# Reshaping a minibinder's interface with an Rrf2 family regulator

The target is an Rrf2 family transcriptional regulator from a Candidatus Magasanikbacteria bacterium, possibly a single domain of it. The binder is a helical miniprotein of 76 residues.

Target sequence: MLQINKQVDYALQLMLALSDLEKGEYLSLGTFAKTHHISFLFLQKIATKLRKSALISAKKGVNGGYYLVDLPKAISFKHILEAIEGSYTPVSCISRESSCALATMCKTQSIFSIIQKDIIFSMEKYTLAYMRRLRTK

Starting binder: GQLSLEEALQRLFEELPESIRREFEREPGEPEPNTPVGKLDRLTERMIDSDDEDDIASARAEFQAYGDYLAEQAAQ

Co-folded model of the target and the binder:
Amino acid sequence: MLQINKQVDYALQLMLALSDLEKGEYLSLGTFAKTHHISFLFLQKIATKLRKSALISAKKGVNGGYYLVDLPKAISFKHILEAIEGSYTPVSCISRESSCALATMCKTQSIFSIIQKDIIFSMEKYTLAYMRRLRTK
Amino acid sequence: GQLSLEEALQRLFEELPESIRREFEREPGEPEPNTPVGKLDRLTERMIDSDDEDDIASARAEFQAYGDYLAEQAAQ
């Protein structure tokens, strides 16, 4: 069974809520946390990761909050996943600390690289705009 | 049973003085490092992101102790 990391799940929920904002609107993280029953401290850390990856930004002040840096059509699930989990790096079987054989590296790694590329490519087609339309109303 | 990390974080947050919780909620973006909120944010980061269970336990204890100190200050 595929298990989605809680941070990725909450990050997606936050990003979808941000995509629903109109021009000049900002999202209060405190209100979002209360409404969705998410720990504020946990959500604050997720927002920090998204901000450090330049997916969201913050405006300070009474009427401030969070907003998307780019249009929803320019942001994909791959971007969100990488912001939370870091860039996906293939397992290095050629690590000097590994007993991985060179013959294994040449053939098995190529197959895994192809599979990994297809998975990553699939993630790229799920833009925030597309995922927003997939939600029922 | 043992609380999940998220449940533990929620309880720690709720035990903070209201003034500190409001400051967290009003200050979007990265907190200033040498403020109460900034120190708590760093401890939260250690609890969420550390690979070392001893470091996680230490960060949780430090959060609790600092939160208790802040609550004591607010009561004066």

The site centers on a target helix bearing hydrophobic F40, L41 and F42, followed by positively charged K45, K49 and R51. Flanking it are target K6, Q7 and Y10 on another helix, and the strands and loop running from A58 to Y66.

Every structure and binding outcome here comes from prediction rather than measurement. Each step edits the best design so far, called the incumbent, and is judged against it.

## Helices 1 and 2 and the adjoining loop

Step 1 pairs F24M, in binder helix 2, with P28Y in the following loop. The phenylalanine rests against target F40 and L41, the proline against target Y66. Placed in the starting binder, the pair shifts predicted binding favorably, and both edits are carried forward.

Binder M24 keeps target L41 and makes a backbone hydrogen bond to target Q44, while Y28 spreads over target A58, G65 and Y66. Binder D41 and T44 engage target K45, though binder G29 loses its hydrogen bond to target Y66. The tyrosine's broader coverage may help, but neither edit is tested alone.

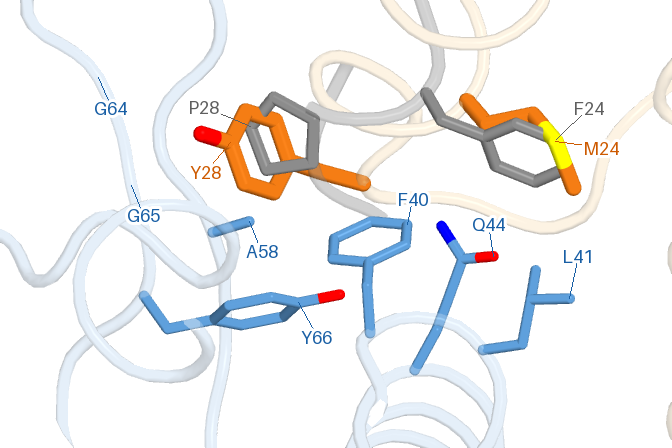
F24M and P28Y near target F40, L41, Q44 and Y66, with old side chains gray, new ones orange and target residues blue. Dashes in these pictures mark polar contacts in a single prediction; some don't hold up in repeat predictions, and the text doesn't count them.

Step 2 makes F13Y in binder helix 1, where the ring lies against target F40 and L41. The edit gives a computed affinity that is roughly conserved, and the incumbent stays. Tyrosine keeps the same partners, suggesting that its hydroxyl adds little.

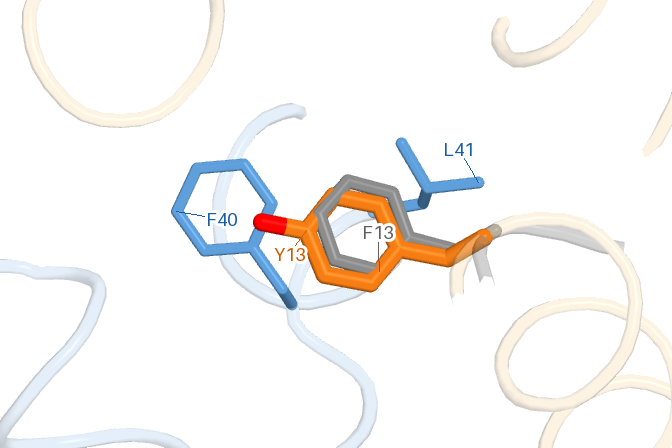
F13Y beside target F40 and L41.

Step 3 shortens a helix 2 glutamate that only grazes target Q44 and Y66. This edit, E27D, tends to leave modelled binding alone and is not kept. Aspartate still skims Q44, so neither acid appears to contribute much.

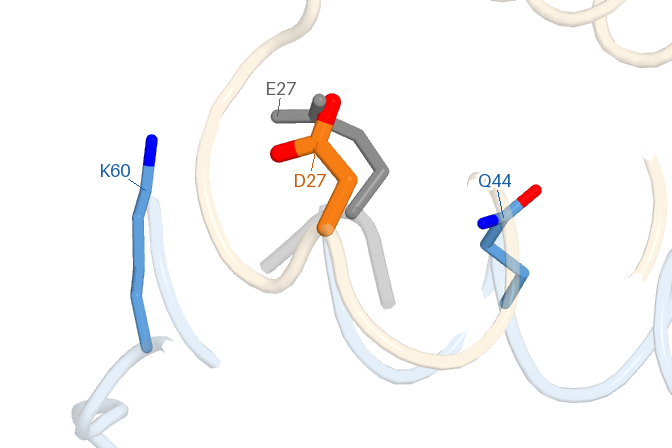
E27D near target Q44 and K60.

## Helix 3 and the end of helix 2

Step 4, D49N, neutralizes a helix 3 aspartate that hydrogen bonds to target Q7 and forms a salt bridge with target K49. With it, the binder is predicted to rank below the incumbent. Asparagine only brushes those partners. Since it is similar in size, the missing charge is the likely cause.

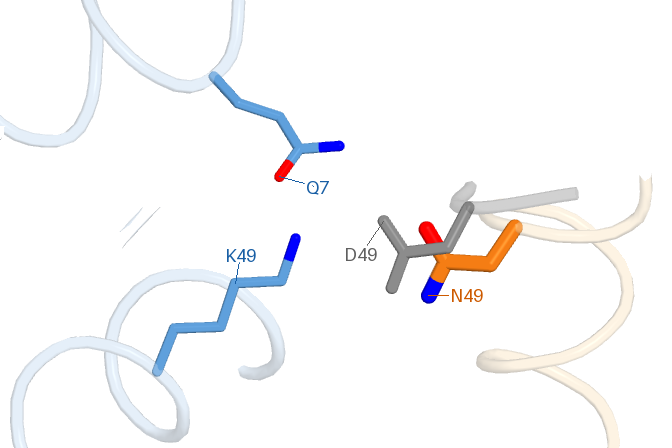
D49N with target Q7 and K49.

Step 5 combines I48V and D49V, replacing the same aspartate and an isoleucine seated against target F42 and K45. Engineered into the incumbent, the pair loosens predicted binding and is dropped. Binder V48 retains only target K45 and V49 has no stable partner, although binder E6 picks up target F42. Either edit could account for the decline.

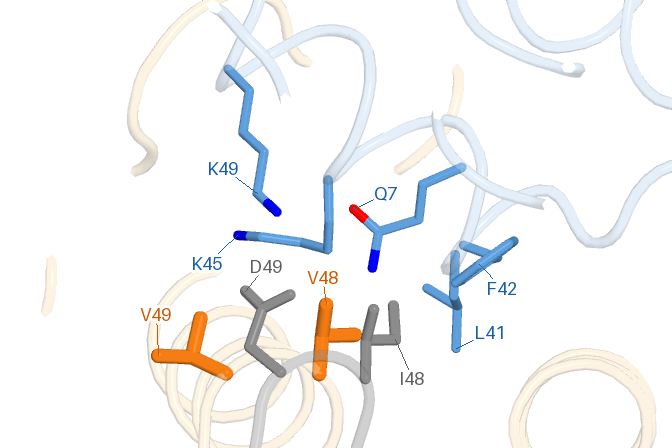
I48V and D49V among target Q7, F42, K45 and K49.

Step 6, E27N, puts a neutral amide in place of the glutamate skirting target Q44 and Y66. So edited, the binder is expected to bind about as strongly, and the incumbent stands. Asparagine's contacts remain faint. Binder E30 gains a salt bridge with target R51, without evident benefit.

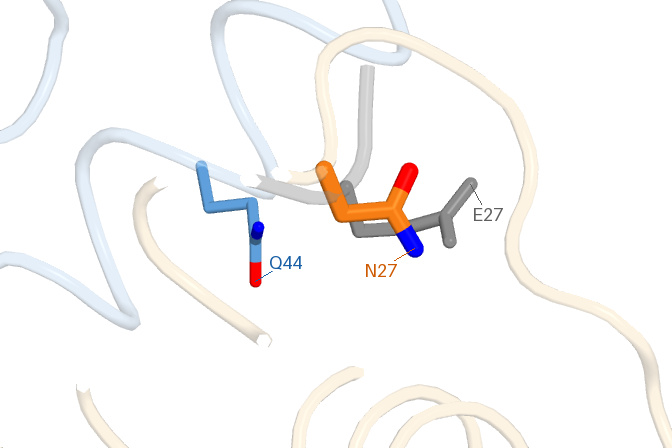
E27N beside target Q44.

Step 7, I48Y, enlarges the binder side chain lying on target F42 and K45. Placed in the incumbent, it shifts computed binding unfavorably. Tyrosine keeps both partners and hydrogen bonds to target Q7, while binder E6 gains target F42 and binder T44 loses target L41. The bulky, polar-tipped ring may fit poorly despite its added contacts.

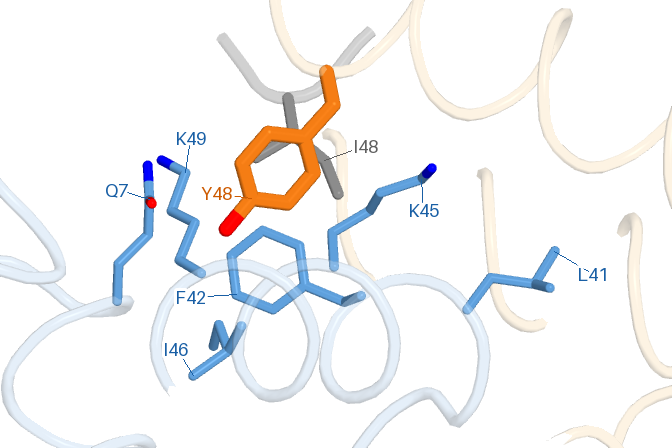
I48Y among target Q7, L41, F42 and K45.

Step 8, E27S, trims the glutamate at the fringe of target Q44 and Y66. The edit gives an improved predicted affinity and joins the incumbent.

Serine itself only grazes target Q44 and K60. However, binder Y28 gains a backbone hydrogen bond to target Y66, and binder E30 trades a salt bridge with target K52 for one with R51. A small polar residue may let the loop settle better. The R51 bridge alone seems insufficient, since it also appears with E27N.

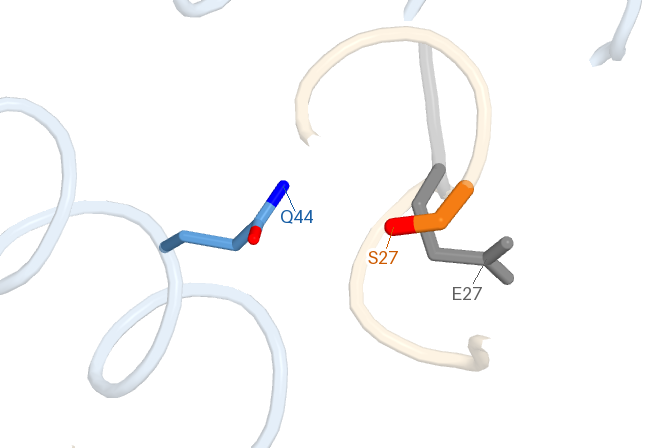
E27S beside target Q44.

## The loop facing target R51 and Y66

Step 9 joins S27L to E30K. Binder S27 lightly touches target Q44 and K60, while binder E30 lies along target R51 and pairs with its charge. The combination tends to worsen modelled binding greatly and is discarded. No reliable bound arrangement emerges, so new contacts cannot be read. Repulsion between lysine and R51 is plausible, but leucine may also contribute.

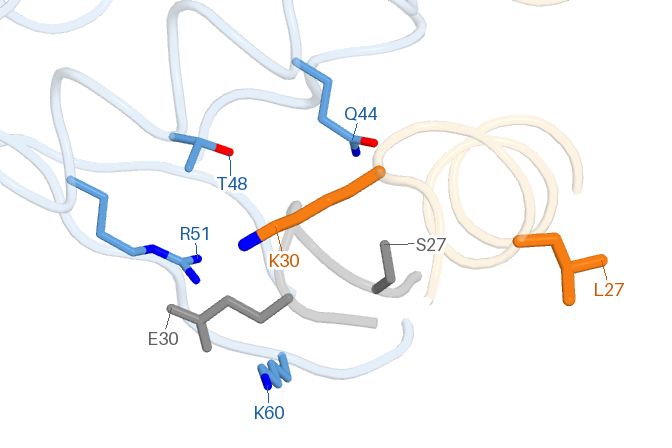
S27L and E30K laid onto the earlier design's pose, near target Q44, R51 and K60.

Step 10 makes E30P and F63H, replacing the partner of target R51 and a helix 4 ring that meets target L41. With both, the binder is predicted to rank far below the incumbent. The new residues scarcely reach those partners. Binder Y28 also loses target K60 and its hydrogen bond to target Y66, and binder T44 loses target K45. Lost charge pairing and weaker hydrophobic contact may both matter.

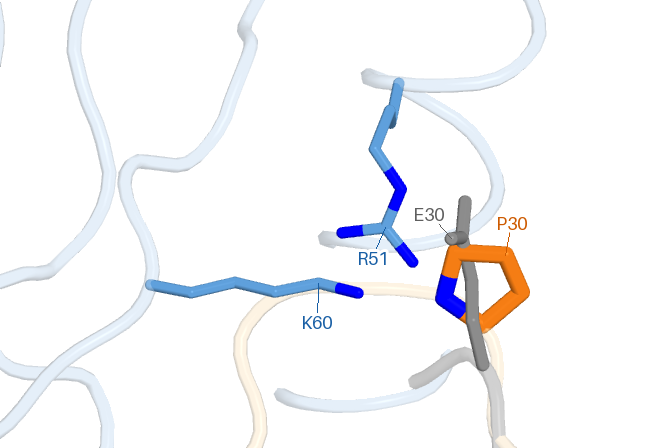
E30P near target R51 and K60.

Step 11, Y28E, replaces the binder tyrosine that covers target A58, K60, G65 and Y66 and makes backbone hydrogen bonds to target R51 and Y66. The edit sharply loosens predicted binding. Glutamate holds only A58, suggesting that a negative charge near K60 is no substitute for a broad ring.

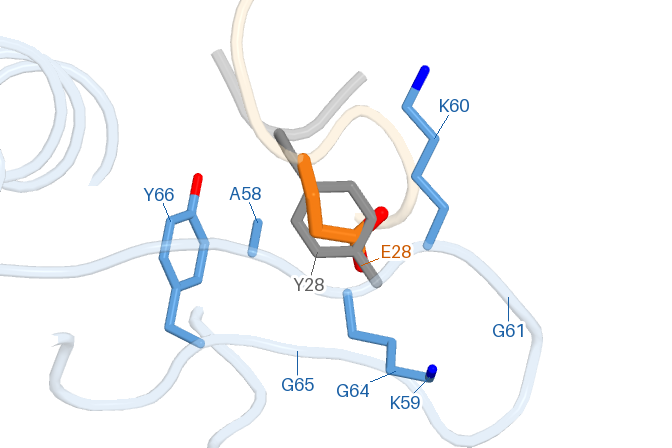
Y28E against target A58, K60, G65 and Y66.

## Helices 1 and 4 around target S39 and L41

Step 12, Q10W, changes a helix 1 glutamine resting on target S39. So edited, the binder is expected to bind about as strongly, and glutamine stays. Tryptophan extends across target H37, I38 and S39, while binder Y28 loses its hydrogen bond to target Y66. These changes may offset each other, or both may be minor.

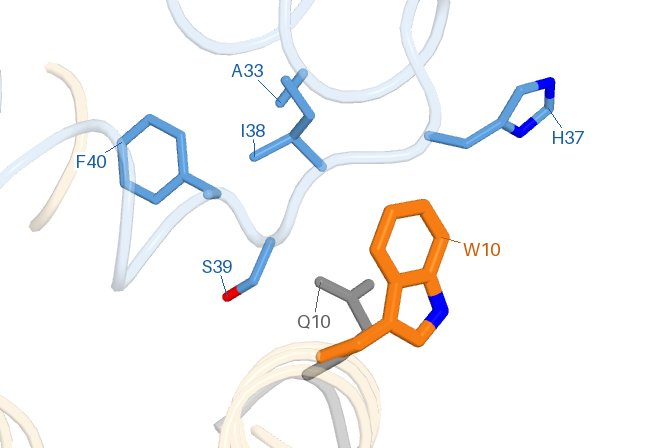
Q10W beside target H37, I38 and S39.

Step 13, E6R, reverses a binder charge. The glutamate forms a salt bridge with target K6 and nestles against target Y10 and S39, hydrogen bonding to Y10 and the S39 backbone. The edit shifts computed binding unfavorably. Arginine keeps the Y10 bond and reaches target F42, but sits against the like-charged K6, which probably repels it.

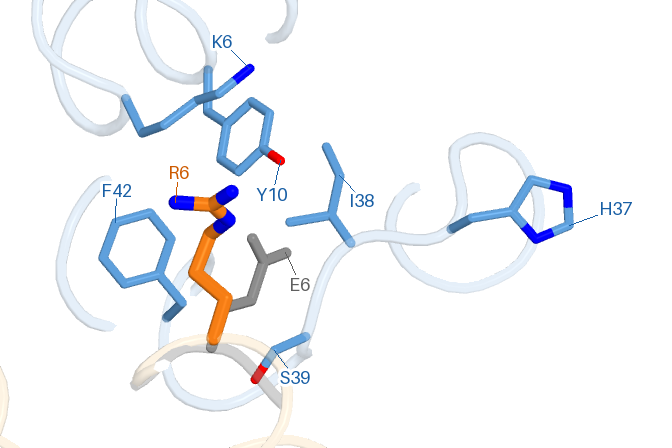
E6R among target K6, Y10, S39 and F42.

Step 14, F63I, removes the helix 4 ring that leans on target L41. Introduced into the binder, it gives a compromised predicted affinity. Isoleucine makes no lasting target contact, so this position seems to need reach as well as hydrophobicity.

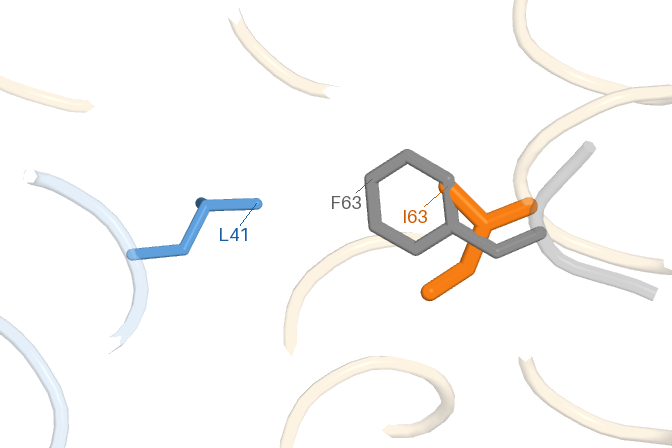
F63I near target L41.

## From the target's strands to its central helix

Step 15 returns to the binder tyrosine spanning target A58, K60, G65 and Y66. Consider Y28Q, which tends to worsen modelled binding severely. Glutamine retains A58, K60 and Y66, including the backbone bond to Y66, but loses G65 and the bond to target R51, and the binder shifts position. With both an acid and an amide faring poorly, the aromatic ring is the likely missing ingredient.

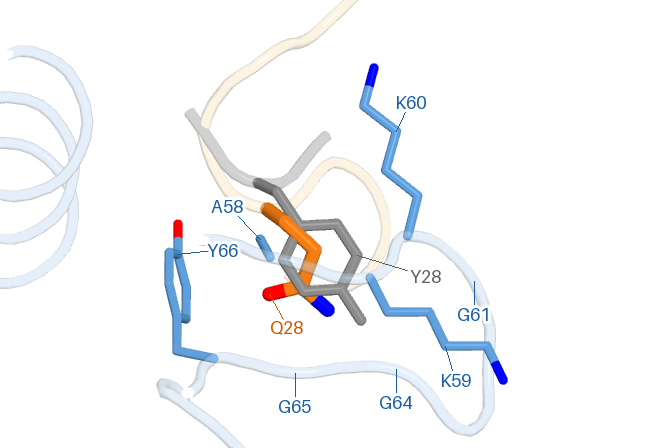
Y28Q against target A58, K60, G65 and Y66.

Step 16, I48S, shrinks the helix 3 isoleucine touching target F42 and K45. With it, the binder is predicted to rank below the incumbent. Serine keeps only K45, and binder M24, D41 and T44 lose their respective links to target Q44, K45 and L41. Hydrophobic bulk here probably steadies the surrounding interface.

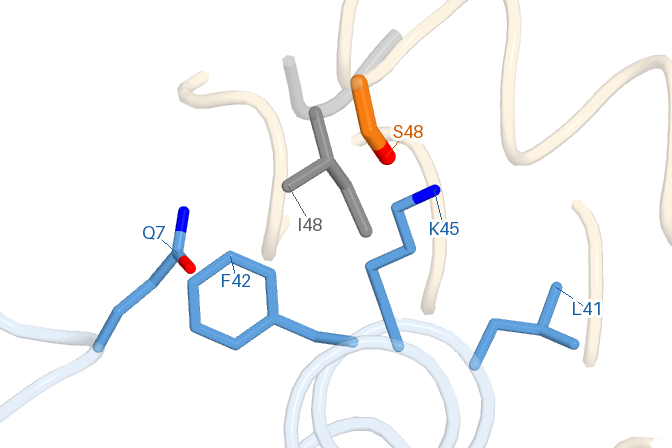
I48S near target L41, F42 and K45.

Step 17 combines E25I and S27A in binder helix 2. The glutamate lies against target F40, and the serine skims target Q44 and K60. Engineered into the incumbent, the pair loosens computed binding. Isoleucine still meets F40 and alanine grazes K60, but binder M24 loses its backbone bond to Q44. The helix end may sit differently, though neither edit can be singled out.

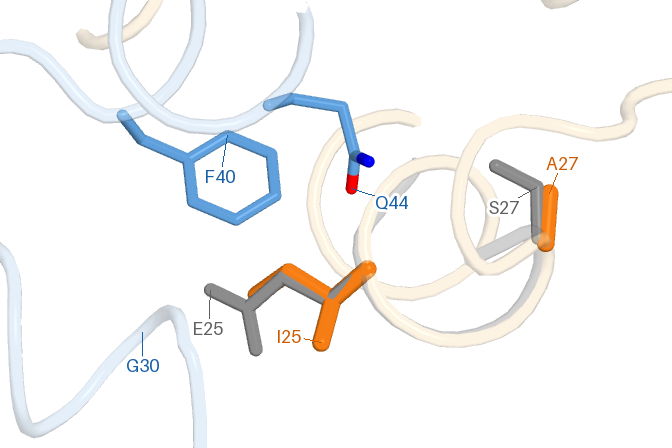
E25I and S27A near target G30, F40 and Q44.

Step 18, T44F, enlarges a helix 3 threonine tucked against target L41 and K45. So edited, the binder is expected to bind far less strongly. Phenylalanine keeps both partners and adds target F42, yet binder Y28 loses its hydrogen bond to target Y66 and binder D49 its bridge to target K49. The ring may act as a wedge between the surfaces.

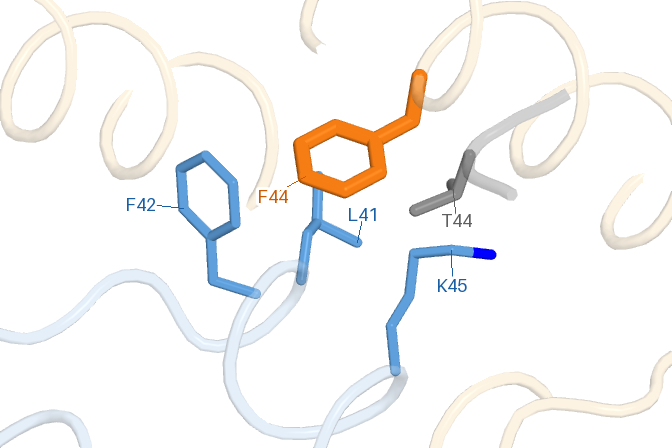
T44F among target L41, F42 and K45.

Step 19 pairs E45S with I48F. Binder E45 forms a salt bridge with target K45, and binder I48 contacts target F42 and K45. The pair leaves predicted binding about where it was and is not adopted.

Serine hydrogen bonds to K45, and phenylalanine adds target Q7 to the isoleucine's partners. Binder E25 gains target G30, while binder Y28, T44 and D49 lose their respective links to target R51, L41 and K49. Gains and losses plausibly cancel.

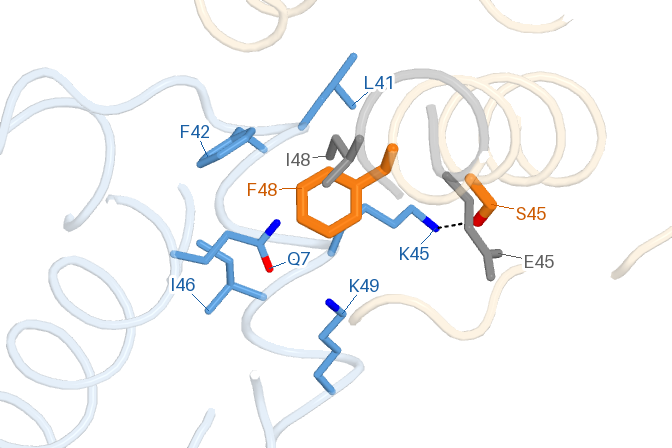
E45S and I48F among target Q7, F42, K45 and K49.

## The whole interface

The best design carries F24M, E27S and P28Y, and is predicted to bind far better than the starting binder, with a confidently modelled interface.

Final binder: GQLSLEEALQRLFEELPESIRREMERSYGEPEPNTPVGKLDRLTERMIDSDDEDDIASARAEFQAYGDYLAEQAAQ

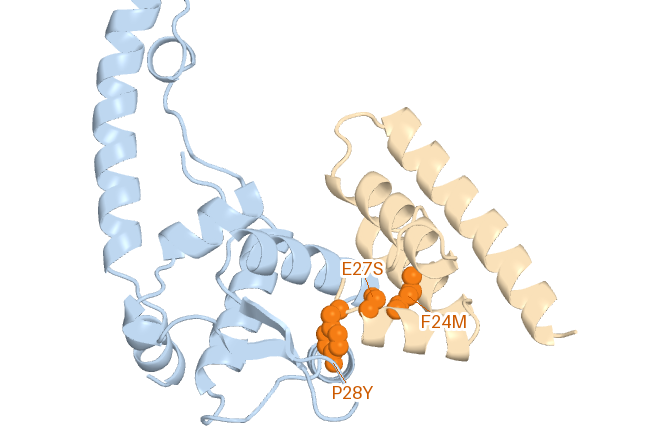
The final complex, with the target pale blue, the binder pale orange and side chains that differ from the start as orange spheres.

The predictions favor hydrophobic cover for target F40, L41 and F42, supplied by binder L9, F13, M24, I48 and F63. Fit matters: phenylalanine reaches from binder position 63, compact threonine suits 44, and isoleucine is preferred to serine or tyrosine at 48. Against the target's strands, they favor an aromatic ring at binder position 28, preceded by a small serine.

Around this core, they favor binder acids facing target bases: E6 with K6, E30 with R51, and D49 with K49. Binder D41 and E45 also pair with target K45, although E45 can give way to serine when I48F accompanies it. The changes to avoid are reversing the charge at binder position 6, neutralizing 49, removing the rings at 28 or 63, and crowding 44. Replacing binder E30 also looks risky, though it is only tested alongside other edits.